User: My target is an SMI1/KNR4 family protein from Enterobacterales: MRFFIGDDGYPSIEANGDFRILIDFLKDDIQRSIYGVNEFIEACKLVRSGSLPFWEGTGNSHTITIKPNGVEIFNEYTEESMIVSSIDEFEGYLEKWKHLISNTSSL

My starting design is an 87-residue minibinder: MSEREEREIRKAVILMAESLFERDILNFTPEEIKEEGEKALEGKYPVEVVREGNRFLIVFTGPVIVKAELIKDPAGDYRYSMQLQRR

Modelled complex:
Amino acid sequence: MRFFIGDDGYPSIEANGDFRILIDFLKDDIQRSIYGVNEFIEACKLVRSGSLPFWEGTGNSHTITIKPNGVEIFNEYTEESMIVSSIDEFEGYLEKWKHLISNTSSL
Amino acid sequence: MSEREEREIRKAVILMAESLFERDILNFTPEEIKEEGEKALEGKYPVEVVREGNRFLIVFTGPVIVKAELIKDPAGDYRYSMQLQRR
Repeated sequence: MRFFIGDDGYPSIEANGDFRILIDFLKDDIQRSIYGVNEFIEACKLVRSGSLPFWEGTGNSHTITIKPNGVEIFNEYTEESMIVSSIDEFEGYLEKWKHLISNTSSL
Repeated sequence: MSEREEREIRKAVILMAESLFERDILNFTPEEIKEEGEKALEGKYPVEVVREGNRFLIVFTGPVIVKAELIKDPAGDYRYSMQLQRR
């Protein structure tokens, strides 16, 4: 999985097709929003710590369900979903996306 | 409320948000957003709307509480967020 800035200047990810739903979520729901990515990172921390039994939120196109045993990414338009097997893995993708969009944002 | 009804609510509010983004949410008053929210859920739930700068906070009050936020991000992106809270 490779995080990069595309030729149009927009952040993107190169990965196999199994990650398409995750990539669509990052690109369509979070986009370039530091505020948005931090919202999901905080949700991951709250469920991991036990402060919440689970967390569910809906963005532009996807519903994210964070449970202690994994994360579901559900596309509300296509009704397709994928499972990320742990909160740590999902937060890892969020942190990489955050790092990428922080480099594209001006101070 | 059933899972299917919750999905129908989510989809209706997503479609409302997408329509508002196409027309630039900053062109709307809280009252106009309230009217769009009433249309989205066919007038079934009371709708309250507050504007805070570049974002609108929208609350639908029914068997569940639907809290939605529509934002025009500083980078120029439109973002929507929604959570359902059981009463």

Where do they meet?

Model: The binder's fourth strand makes backbone hydrogen bonds to the target's Gln31, Asn60 and Thr58, with side chains reaching target Arg32, Ser33 and Glu39. Its first helix rests against target Thr58, Phe74, Glu76 and Tyr77. All structures and binding outcomes here are computed, not measured.

User: In the binder, isoleucine 14 to tyrosine with alanine 75 to glycine: good idea or bad idea?

Model: Helix residue Ile14 nestles against target Thr58, Glu76 and Tyr77, while loop residue Ala75 touches target Arg32 and hydrogen-bonds to it through the backbone. Bad idea; predicted binding drops sharply. No reliable bound structure emerges. Tyrosine may crowd the site, or glycine may loosen the loop.

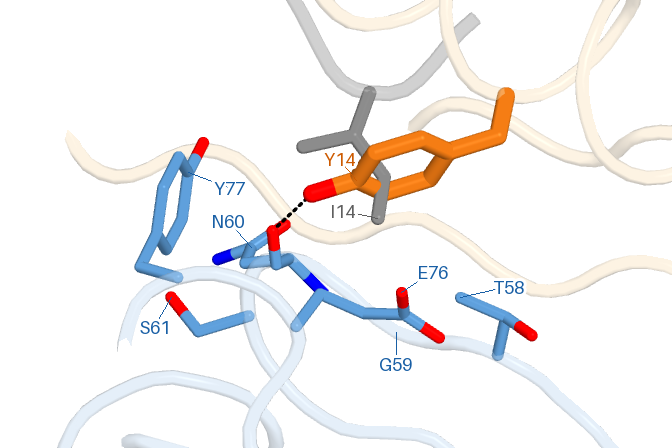
Isoleucine 14 to tyrosine, with the old side chain gray, the new one orange, and target residues including Thr58, Glu76 and Tyr77 blue. Dashes in these pictures mark polar contacts in a single prediction; a bond that most other predictions lack is treated as absent in the text.

User: Is arginine 79 to histidine with methionine 82 to arginine predicted to bind tighter or looser than the start?

Model: On the fourth strand, Arg79 hydrogen-bonds to target Ser33, touches Gly36 and salt-bridges Glu39. Met82 lies against target Thr58, their backbones paired. Much looser, by prediction. The binder's placement becomes uncertain, perhaps through losing a charge pair or forcing a charge into a packed spot.

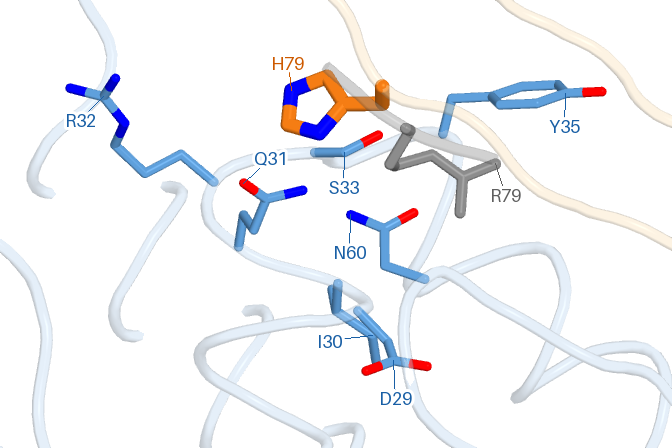
Arginine 79 to histidine, overlaid on the earlier pose near target Gln31, Arg32 and Ser33.

User: Is the leucine 15 to glutamine mutant expected to be a stronger binder?

Model: Leu15, in the first helix, only grazes target Tyr77. No, it's predicted to be weaker, with no dependable docking. So slight a contact hardly explains this; leucine may help support the binder's own fold.

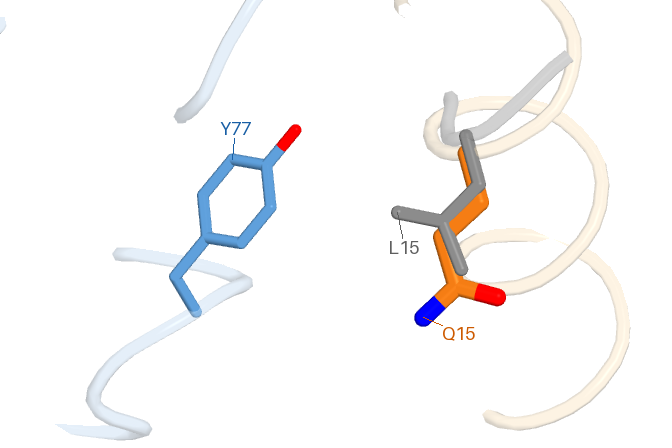
Leucine 15 to glutamine beside target Tyr77.

User: Is arginine 10 to glycine a good idea?

Model: From the first helix, Arg10 salt-bridges target Glu56 and Glu76 and leans on Thr58. Bad idea; computed binding falls steeply, and the complex is unresolved. Glycine probably leaves those acidic residues unpartnered, and may also destabilize the helix.

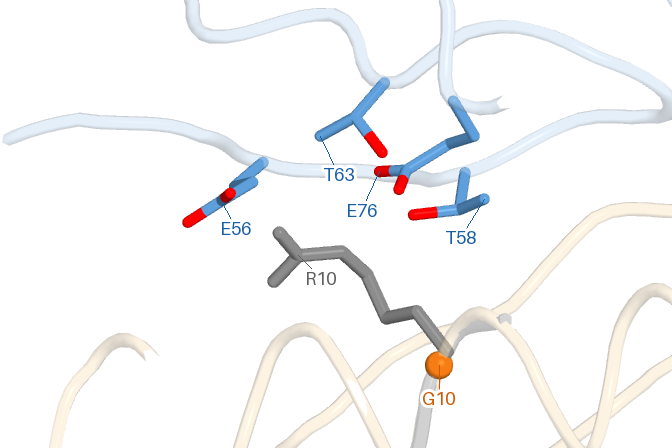
Arginine 10 to glycine, overlaid on the earlier pose near target Glu56, Thr58 and Glu76.

User: Tighter or looser with arginine 10 to tyrosine and glutamate 69 to glutamine?

Model: Arg10 holds those same target glutamates, while Glu69, on the binder's third strand, brushes target Tyr35. Far looser in the predictions, without a trustworthy pose. Tyrosine cannot replace the salt bridges, a plausible cause, though the mutations aren't separated.

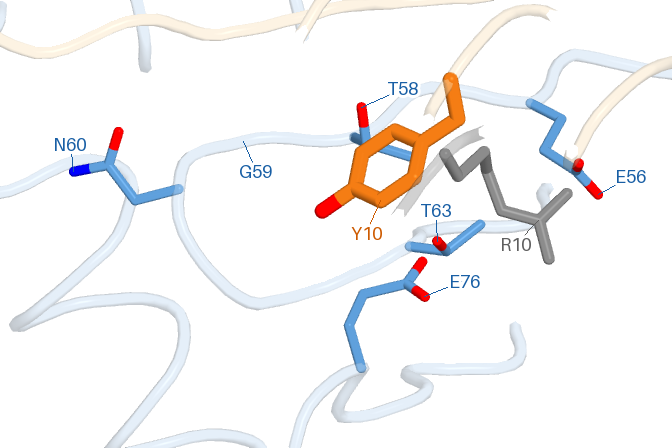
Arginine 10 to tyrosine near target Glu56, Thr58 and Glu76.

User: Are aspartate 77 to tryptophan and arginine 79 to lysine predicted to make a stronger binder?

Model: Asp77, on the fourth strand, touches target Gln31 and grips Arg32 through a salt bridge and a hydrogen bond to its backbone. Arg79 reaches target Ser33, Gly36 and Glu39. No, expect a weaker one. Its contacts are uncertain; losing the negative charge may hurt, as may lysine's shorter reach.

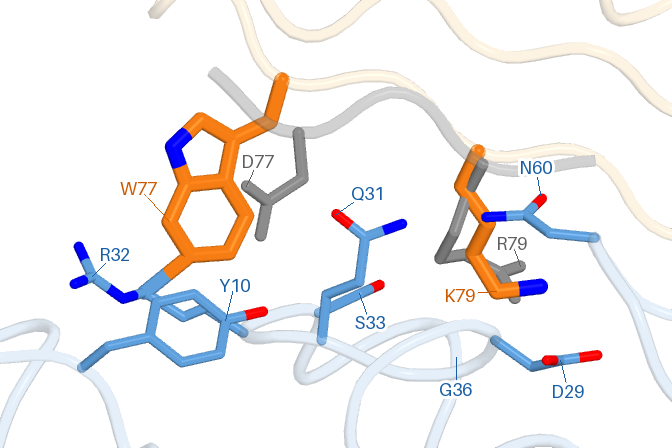
Aspartate 77 to tryptophan and arginine 79 to lysine near target Gln31, Arg32 and Ser33.

User: Alanine 75 to asparagine: good or bad for binding?

Model: Ala75 sits against target Arg32, with a backbone hydrogen bond. Good; predicted affinity rises greatly, making this the best design so far. Asn75 only skims target Arg32 and Ser106. Binder Arg79 now presses against target Ser33 but loses its Glu39 salt bridge, and binder Asp77 loses its bond to the target's Arg32 backbone. These contacts don't explain the gain; asparagine may suit the loop's shape.

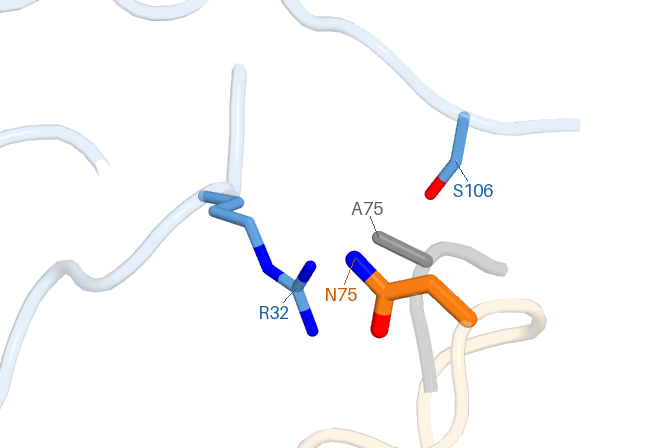
Alanine 75 to asparagine near target Arg32 and Ser106.

User: Relative to that design, is asparagine 75 to serine with aspartate 77 to asparagine tighter or looser?

Model: Asn75 lightly contacts target Arg32 and Ser106; Asp77 touches target Gln31 and salt-bridges Arg32. Much looser, as modelled, with no clear binding arrangement. Neutralizing Asp77 is a likely cause, although serine could contribute.

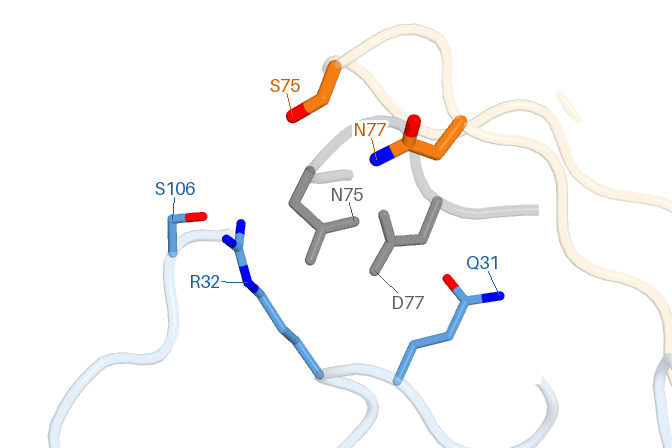
Asparagine 75 to serine and aspartate 77 to asparagine near target Gln31, Arg32 and Ser106.

User: Is the arginine 86 to alanine mutant stronger?

Model: Arg86, in a loop at the binder's end, salt-bridges target Glu56. No, predicted binding is weaker. Alanine makes no lasting target contact, suggesting that the charge pair helps.

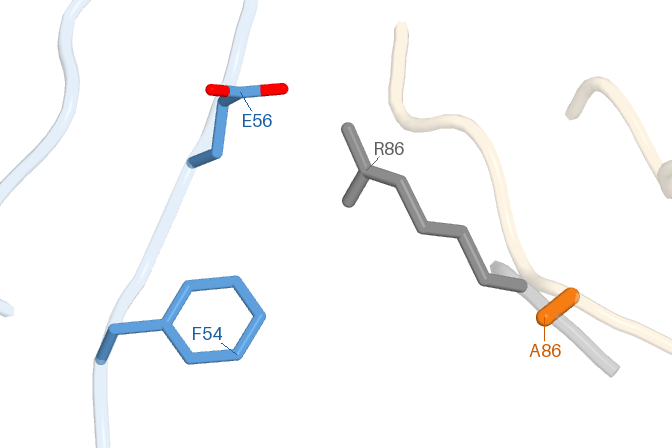
Arginine 86 to alanine near target Phe54 and Glu56.

User: Would aspartate 77 to lysine be a good idea?

Model: Asp77 rests on target Gln31 and pairs with Arg32. Bad idea; modelled binding plunges, and no convincing complex forms. Lysine presumably turns attraction to that arginine into repulsion.

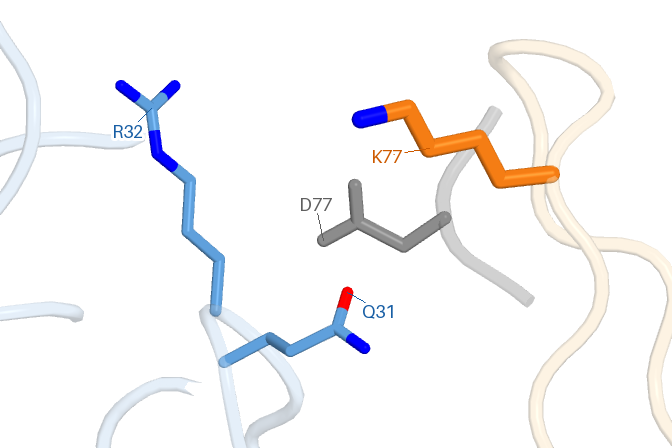
Aspartate 77 to lysine beside target Gln31 and Arg32.

User: Is asparagine 75 to glutamate expected to tighten or loosen binding?

Model: Asn75 makes only glancing contact with target Arg32 and Ser106. It loosens predicted binding. Glu75 regains the packing and backbone hydrogen bond to target Arg32 that alanine had. Both rank below asparagine, so this closer approach may reflect a less favorable loop shape.

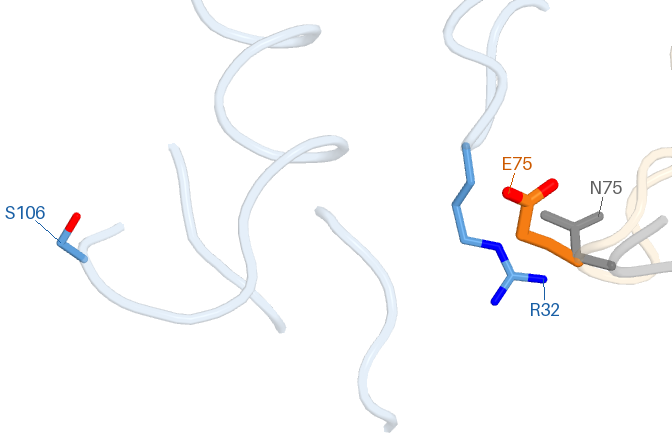
Asparagine 75 to glutamate near target Arg32 and Ser106.

User: Is methionine 82 to arginine stronger on its own?

Model: Met82 covers target Thr58 and pairs with its backbone. No, it's predicted to be far weaker, with no settled pose. This site probably needs nonpolar packing and accommodates a charge poorly.

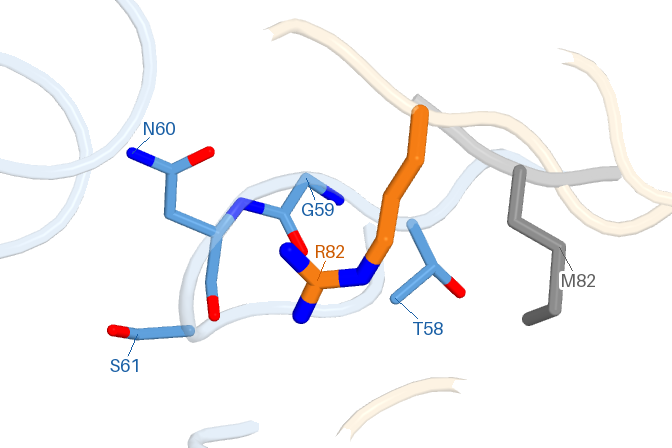
Methionine 82 to arginine, overlaid on the earlier pose near target Thr58, Gly59 and Asn60.

User: Asparagine 75 to tyrosine with arginine 79 to asparagine: good idea or bad?

Model: Asn75 grazes target Arg32 and Ser106, while Arg79 lies against target Ser33 and hydrogen-bonds to it. Bad; expected affinity drops a long way. Tyr75 contacts target Arg32 and Ser105 and bonds to the Thr104 and Ser105 backbones, but Asn79 merely brushes target Ser33 and its surroundings. Binder Ile71 gains contact with target Tyr35, while binder Arg10 and Gln83 lose hydrogen bonds to target Thr63 and Glu56, respectively. Either mutation might be shifting the binder unfavorably.

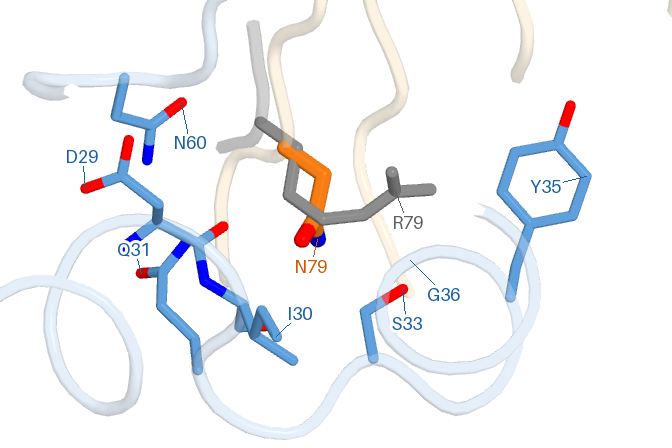
Arginine 79 to asparagine near target Gln31, Ser33 and Asn60.

User: Is arginine 10 to lysine tighter or looser than the best design so far?

Model: Here Arg10 lies across target Thr58, Thr63 and Glu76, hydrogen-bonding to Thr63 and salt-bridging Glu76. Looser, by prediction. Lys10 keeps only the salt bridge. Binder Lys11 gains one with target Glu79, but binder Gln83 loses its bond to target Glu56. Arginine's broad, hydrogen-bonding tip seems to offer more than charge.

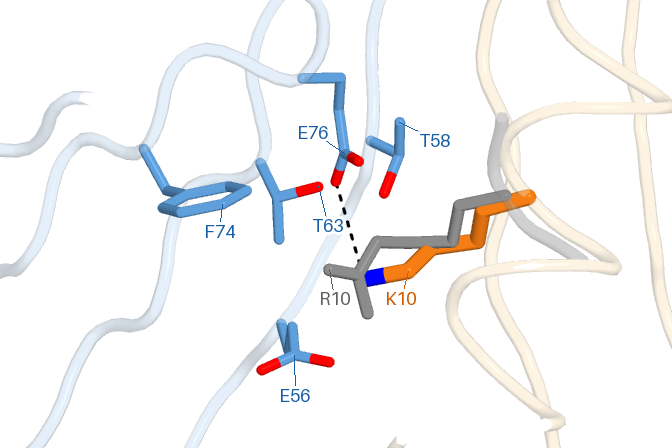
Arginine 10 to lysine near target Thr58, Thr63 and Glu76.

User: Do tyrosine 80 to leucine and glutamine 83 to arginine strengthen modelled binding?

Model: Both sit on the fourth strand. Tyr80 covers target Gly59 and Asn60, with a backbone hydrogen bond to the latter. Gln83 touches target Trp55 and bonds to the Glu56 backbone. Yes, predicted binding is far stronger, and this becomes the best design so far. Those contacts persist, except packing against target Asn60. Leucine may fit better, or arginine may favor the acidic surroundings; neither can be credited alone.

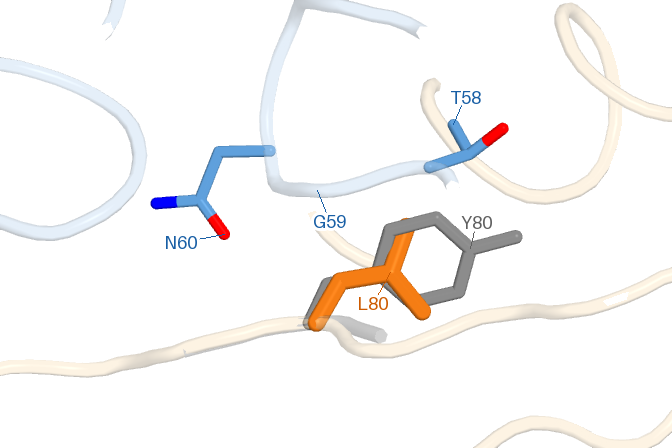
Tyrosine 80 to leucine near target Thr58, Gly59 and Asn60.

User: From there, serine 81 to lysine with arginine 83 to glutamine: good idea or bad?

Model: On the same strand, Ser81 scarcely reaches target Glu39 and Thr58; Arg83 contacts target Trp55 and the Glu56 backbone. Neither, really. Predicted binding holds about steady, so the pair isn't kept. Lys81 salt-bridges target Glu39, and Gln83 keeps the backbone bond but loses the Trp55 packing. Binder Arg7 gains a salt bridge with target Glu76, and binder Glu69 no longer sits near the like-charged target Glu39. Gains and losses may cancel.

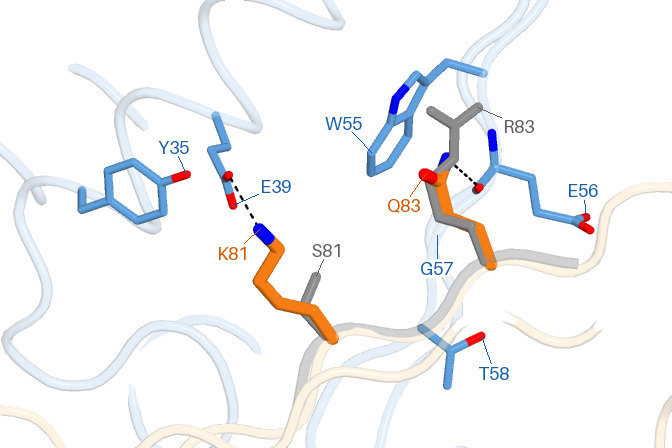
Serine 81 to lysine and arginine 83 to glutamine near target Glu39, Trp55 and Glu56.

User: Which design is best overall?

Model: The one combining alanine 75 to asparagine, tyrosine 80 to leucine and glutamine 83 to arginine. It has a confidently modelled interface and is predicted to bind far better than the start: MSEREEREIRKAVILMAESLFERDILNFTPEEIKEEGEKALEGKYPVEVVREGNRFLIVFTGPVIVKAELIKDPNGDYRLSMRLQRR

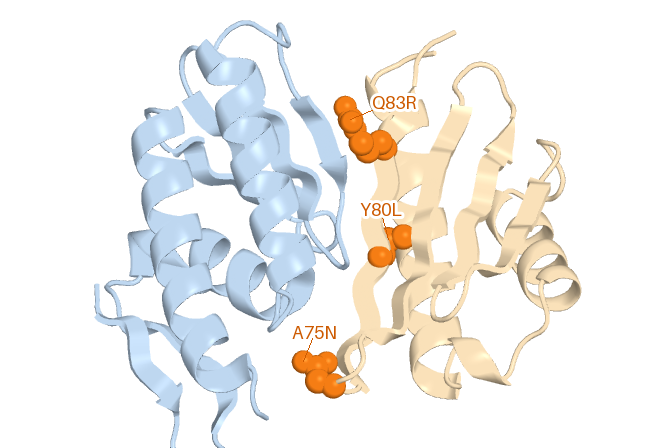
The final complex, with the target pale blue, the binder pale orange and the mutated side chains as orange spheres.

User: What does this target want from a binder?

Model: The predictions favor a strand whose positions 78, 80 and 82 make backbone hydrogen bonds to target Gln31, Asn60 and Thr58. They favor arginine at binder position 10 for target Thr63 and Glu76, aspartate at 77 for target Arg32, and nonpolar methionine at 82 over target Thr58, plus Asn75 and Arg86 in the binder's loops. Paired mutations support binder Ile14, Arg79, and Leu80 with Arg83, though less directly.

They disfavor shortening or neutralizing binder Arg10, placing positive charge at 77 or 82, and swapping Leu15 for polar glutamine. Extra contacts at position 75 are no guarantee of better predicted binding.